# Tuning a nanobody against a Cerasicoccus STAS domain protein

The target, a STAS domain-containing protein from Cerasicoccus: MSTEHFTVQDLENGRLILLQGQLHAAACGSMNDDLLAVCEETDGPVTFDLGGVSFVASSFLRTVLTVNRAKARDAGFAIINVQPEVKKVFKMAGLWDALGMSKTN

The starting binder, a 120-residue nanobody: QVQLQESGGGLVQAGGSLRLSCAASGSIANIYMGGWYRQAPGKQRELVAAIFRNGNTGYANSVKGRFTISRDNAANTVYLQMNSLKPEDTAVYYCNVNERVGGVIPEGYWGQGTQVTVSS

Backbone model:
């Protein structure tokens, strides 16, 4: 599946999802539902690549938490290449502990 | 903290082969994902190949069957073997390593890039 804001790369096991652009509230409506569907279609690990993402809205953060709950303990979940400004949003929104990041700092 | 140095790029005729190397200044045994990305002029950067800690790999459809990613943890190096090269493979190739020590957001590192040019 490919949209304006993400492309799915099937792996031997799981999926790598390459996100792009500014994920503001208007962009996140149908995109978030599509992302959840793509993650549910695999029993394997899911990786989000945010290297091309310069902004994220709060509804995207909720989607991240949903995928984390579904994948992190069993199949695996990671968010790679997060830009500094987006990393700050994760921290300010209080997601750091939920994503297990407090143990790395 | 980890520095990455790419090598092995250059000019090659279509049908030829190149092997890219990405030497890391520290251990890559703790990687979540190592990968090669490429960017051609006027285009967005795209993933070419990825290799995960468990050895799982993934490839862009345009390179599947022609490119092979691998790694040597003792040498702290990630490789990309590129066979049957085509002019559309022309791009700057970037090495990326994402090191996980905990949590779901690894620390990412990028090389400076190496040019691959494929002439027809």

The site spans the target's strands and neighboring loops and helices. At the start, the binder's CDR2 meets target Leu11 to Asn13, CDR1 covers target Ile80, and framework Tyr37 hydrogen-bonds to target Asp49 and Asn81. CDR3 reaches a hydrophobic patch around target Ile79, Phe90 and Trp96.

All structures and outcomes here are a model's predictions, plausible but never measured. Each variant is built on, and compared with, the best design so far, called the reference. Numbering is sequential along each chain and follows no antibody scheme.

1. T57N+G103F changes two loops. Binder Thr57 shares a backbone hydrogen bond with target Glu12, while Gly103 in CDR3 only grazes target Leu99 to Met101. Here's what the pair does to this binder: it sharply lowers predicted affinity. Asn57 loses the bond to Glu12. Phe103 settles against target Phe77, Ala78, Ile79 and Leu99 and takes over the backbone bond to Ile79 from binder Val104, which also loses its bond to Leu99. The ring may be displacing its neighbor, but either mutation could be responsible.

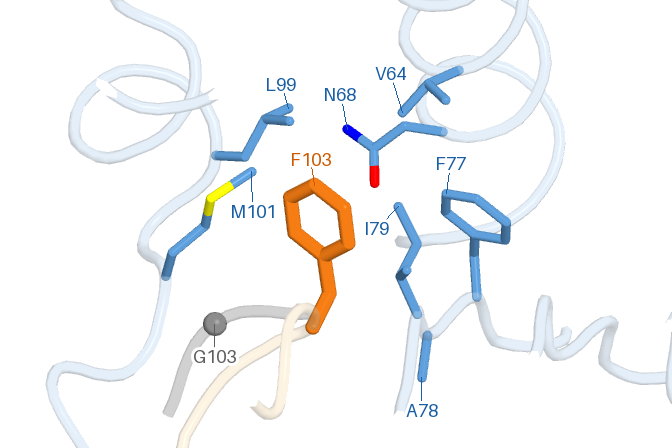
G103F, with the old residue in gray, the new in orange, and target residues including Phe77, Ile79 and Leu99 in blue. Here and below, any dashes link polar atoms that lie close in one sampled model; the text counts only contacts that most of the models share.

2. G58V puts a branched side chain on a CDR2 glycine that brushes target Leu11. It seems that G58V, placed in the reference, is very unfavorable to predicted binding. Val58 rests against Leu11, but the whole binder shifts. Despite new contacts nearby, hydrogen bonds are lost from binder Tyr32 to target Thr47 and from binder Tyr37 to target Asn81. The original pose probably has no room for valine.

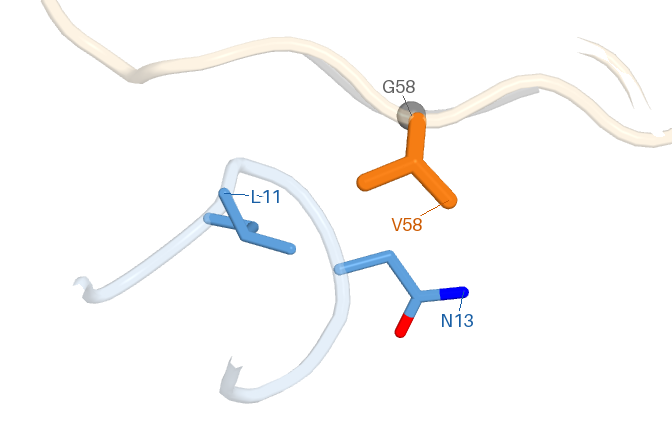
G58V near target Leu11 and Asn13, with the old binder superposed on the new pose.

3. N54D adds a negative charge at a CDR2 position with no stable target contact. Seemingly, this variant's computed affinity is higher than the reference's, and it becomes the new reference. Asp54 makes no lasting contact either, while distant binder Ile105 gains packing against target Leu99. The contacts offer no direct explanation.

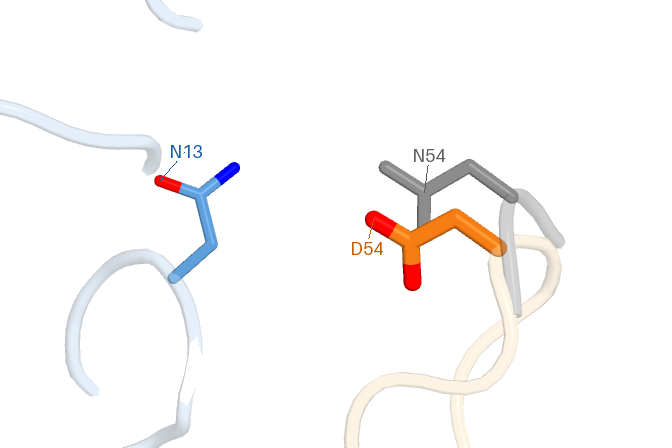
N54D, shown with target Asn13.

4. N56S shortens a binder residue that lies against target Leu11 to Asn13 and hydrogen-bonds to the backbone of Glu12 and Asn13. Its predicted affinity, set against the reference, comes out about even, so the mutation is not kept. Ser56 hardly reaches that loop, but the backbone of binder Thr57 gains a hydrogen bond to target Glu12, which may compensate.

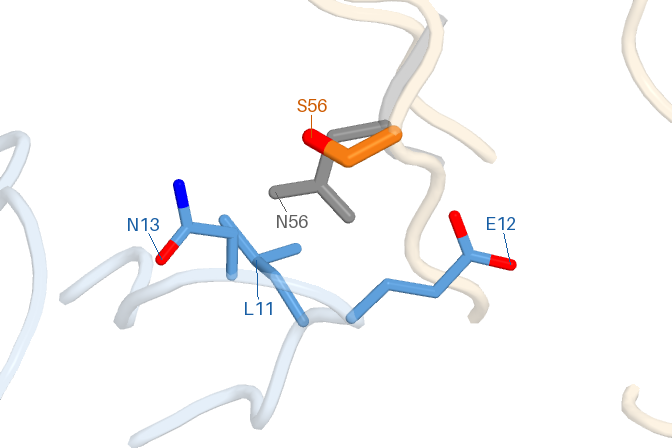
N56S beside target Leu11, Glu12 and Asn13.

5. N56A+Y59F removes that same amide, along with the hydroxyl of binder Tyr59, whose backbone bonds to target Gln9. With both in place, the binder is expected to bind about as well, and the reference stays. Ala56 only skims target Glu12, binder Thr57 again gains a bond to it, and Phe59 keeps the link to Gln9. Both polar groups appear dispensable.

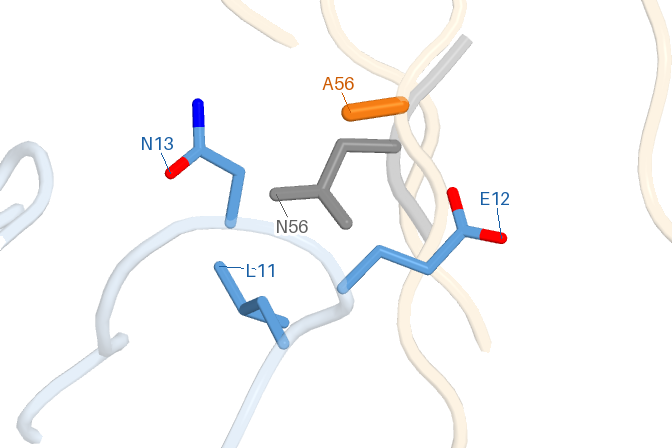
N56A beside target Leu11, Glu12 and Asn13.

6. P106A replaces a CDR3 proline that sits on target Ala78 and Ile80. Swapping in alanine is predicted to leave a stronger binder, and the mutation joins N54D in the reference. Ala106 forms a backbone hydrogen bond with target Ile79. Proline has no backbone NH to donate, so restoring one likely improves pairing with this strand. Binder Asn98 also gains hydrogen bonds to target Asn81, although binder Tyr32 lets go of target Thr47.

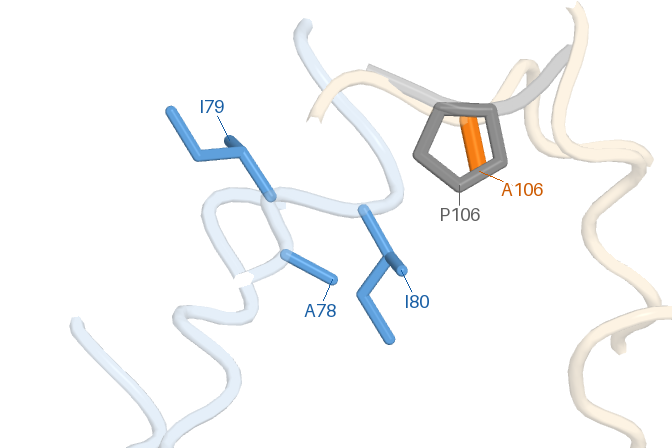
P106A alongside target Ala78, Ile79 and Ile80.

7. G103D puts an acid on the binder glycine that lightly touches target Leu99 and Gly100. Here's what it does in the model: it leaves affinity essentially unchanged, and the reference stands. Asp103 bonds backbone to backbone with target Gly100 and lies against target Ser102 and Lys103. Contacts so near the chain's end may be too mobile to add much.

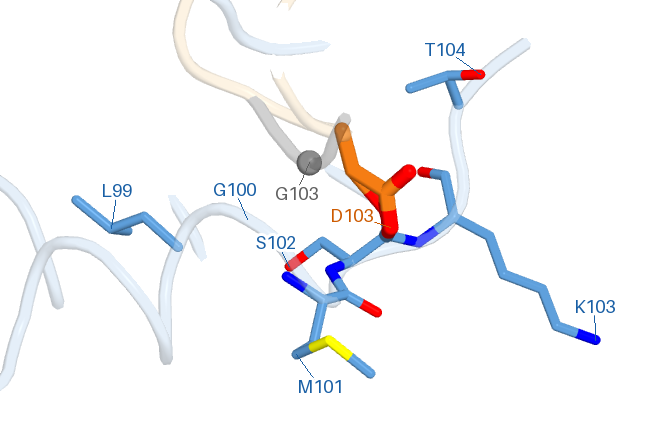
G103D with the target stretch from Leu99 to Thr104.

8. T57K+G58W enlarges adjacent CDR2 residues. Thr57 holds target Glu12 through hydrogen bonds, and Gly58 grazes target Gln9 to Leu11. The variant's computed affinity comes out far behind the reference. Trp58 presses on Gln9 and Leu11, but Lys57 loses the Glu12 bonds, and binder Leu47 loses its packing against target Gln9 and Leu18. Crowding at position 58 would agree with G58V, though the lysine's share cannot be separated.

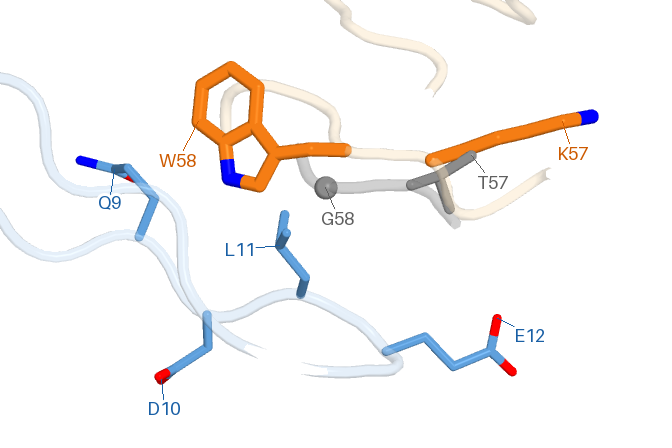
T57K+G58W facing target Gln9, Asp10, Leu11 and Glu12.

9. G108S adds a small polar side chain where CDR3 just brushes target Asn81. It seems that G108S is inconsequential for predicted binding, and it is not carried forward. Ser108 hydrogen-bonds to both the side chain and backbone of Asn81, while binder Asn98 loses its equivalent bonds. One partner apparently replaces another for no net gain.

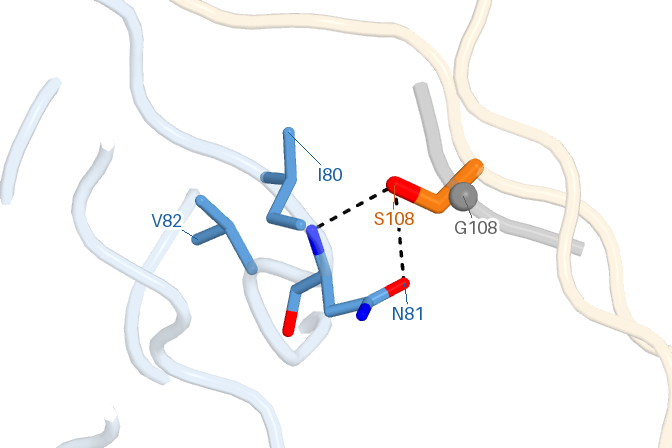
G108S next to target Ile80, Asn81 and Val82.

10. T57R places a long, positive side chain on the binder position that hydrogen-bonds to target Glu12. Seemingly, its modelled affinity is about the same as that of the reference, which stays. Arg57 keeps the backbone bond and trades threonine's other hydrogen bond for a salt bridge with Glu12. Size and charge look tolerable here while the backbone pairing survives.

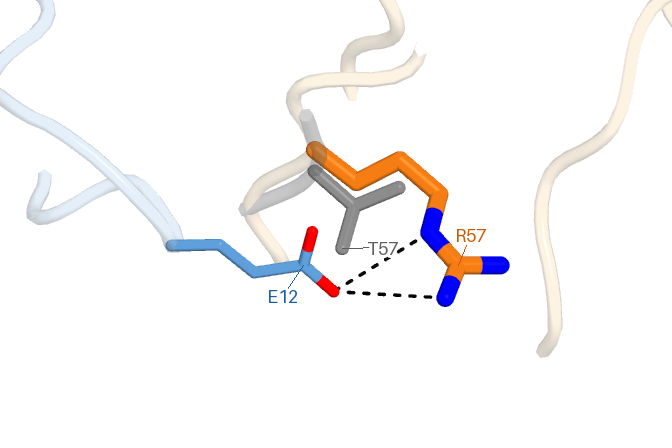
T57R with target Glu12.

11. G102A adds a methyl group to a CDR3 glycine in faint contact with target Leu99 and Gly100. Its predicted affinity comes out roughly level with the reference, so glycine remains. Ala102 only grazes target Gly100, suggesting that the methyl finds little to grip or disturb.

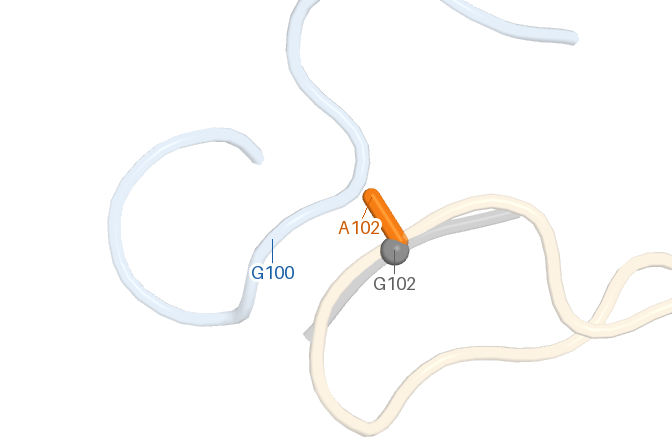
G102A near target Gly100.

12. Y59M replaces the ring of the binder residue whose backbone bonds to target Gln9. With methionine in place, the binder plausibly binds about the same, according to the prediction, and the reference is unchanged. The bond persists, as it does with phenylalanine, so this position probably contributes mainly through its backbone.

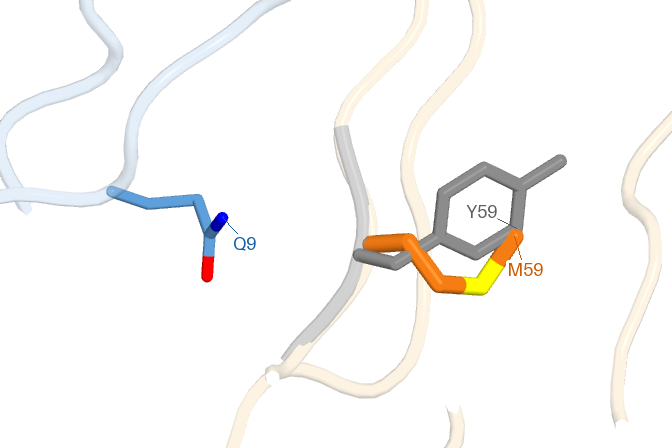
Y59M with target Gln9.

13. N56K+R100L adds a positive charge in CDR2 and removes one in CDR3. Binder Asn56 bonds to the backbone of target Glu12 and Asn13, while binder Arg100 skims target Phe77 and Ala78. Swapping in the pair is expected to leave a weaker binder. Lys56 merely rests on Asn13, Leu100 has no stable contact, and binder Tyr59 loses its bond to target Gln9. Since serine and alanine are tolerated at 56, the missing amide is an unlikely sole cause. Lysine itself or the loss of arginine may matter.

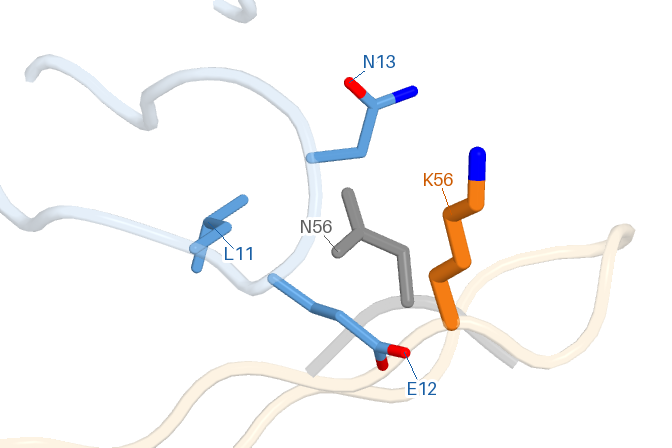
N56K beside target Leu11, Glu12 and Asn13.

14. N96Q+E107Y alters two polar CDR3 residues: Asn96 hydrogen-bonds to target Asn81, and Glu107 forms a salt bridge with target Lys87. It seems that this pair is strongly unfavorable to computed binding. Gln96 still bonds to Asn81, while Tyr107 gives up the salt bridge for a hydrogen bond to the backbone of target Met101. The lost charge pair is a likely cause, though neither mutation is tested alone.

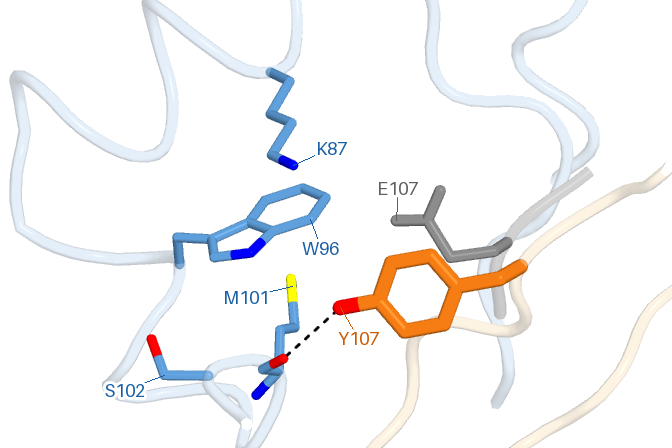
E107Y among target Lys87, Trp96, Met101 and Ser102.

15. G34S+G108A gives small side chains to two binder glycines. Gly34 in CDR1 has no stable target contact, and Gly108 brushes target Asn81. Seemingly, the variant's predicted affinity is higher, and it becomes the reference. Ala108 nestles against Asn81 without displacing binder Asn98, unlike serine there, while Ser34 stays off the target. Hydrogen bonds return from binder Tyr32 to target Thr47 and from binder Tyr37 to target Asn81. The gain could reflect alanine's packing, an indirect effect of Ser34, or both.

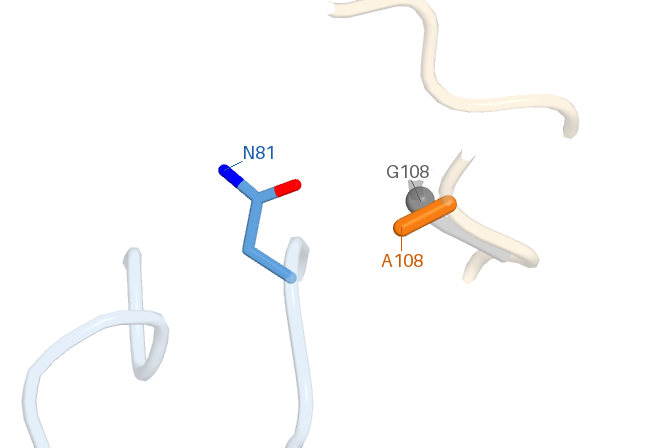
G108A next to target Asn81.

16. N98V makes a polar CDR3 residue hydrophobic. Asn98 lies on target Ile80 and hydrogen-bonds to the side chain and backbone of target Asn81. The variant's modelled affinity comes out far behind the reference. Val98 still touches Ile80, but its side chain cannot hydrogen-bond, and binder Ile105 and Ala106 lose packing against target Val82 and Ile80, respectively. The amide probably both holds Asn81 and helps seat the loop.

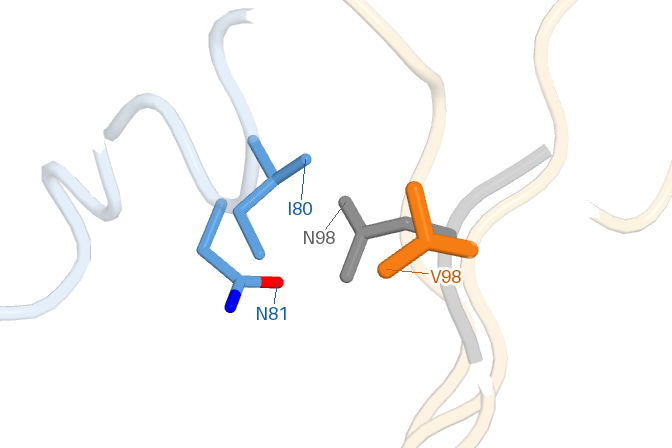
N98V against target Ile80 and Asn81.

The best design is variant 15, which carries G34S+N54D+P106A+G108A and is predicted to bind far better than the start: QVQLQESGGGLVQAGGSLRLSCAASGSIANIYMSGWYRQAPGKQRELVAAIFRDGNTGYANSVKGRFTISRDNAANTVYLQMNSLKPEDTAVYYCNVNERVGGVIAEAYWGQGTQVTVSS

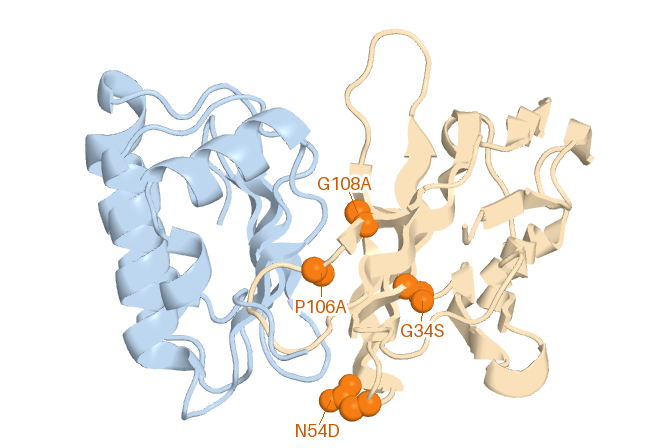
The final complex, with the target in pale blue, the binder in pale orange, and side chains that differ from the start as orange spheres.

For this target, the predictions favor a CDR3 that pairs its backbone with target Ile79 through Val104 and Ala106, with alanine preferred over proline at 106. Hydrophobic binder Ile105 covers the patch around target Phe90 and Trp96, and binder Tyr32 and Met33 cover target Ile80, although no variant changes those residues. Around target Asn81, the favored design has hydrogen-bonding partners, especially binder Asn98, and a small alanine at 108. An acid at binder 107, facing target Lys87, also looks worth keeping.

In CDR2, the predictions favor aspartate at 54, glycine at 58, and an intact backbone bond from 57 to target Glu12. Binder positions 56, 59 and 102 accept modest changes without benefit. The changes to avoid are bulk at 58, loss of hydrogen bonding at 98 and, less certainly, aromatic rings at 103 or 107.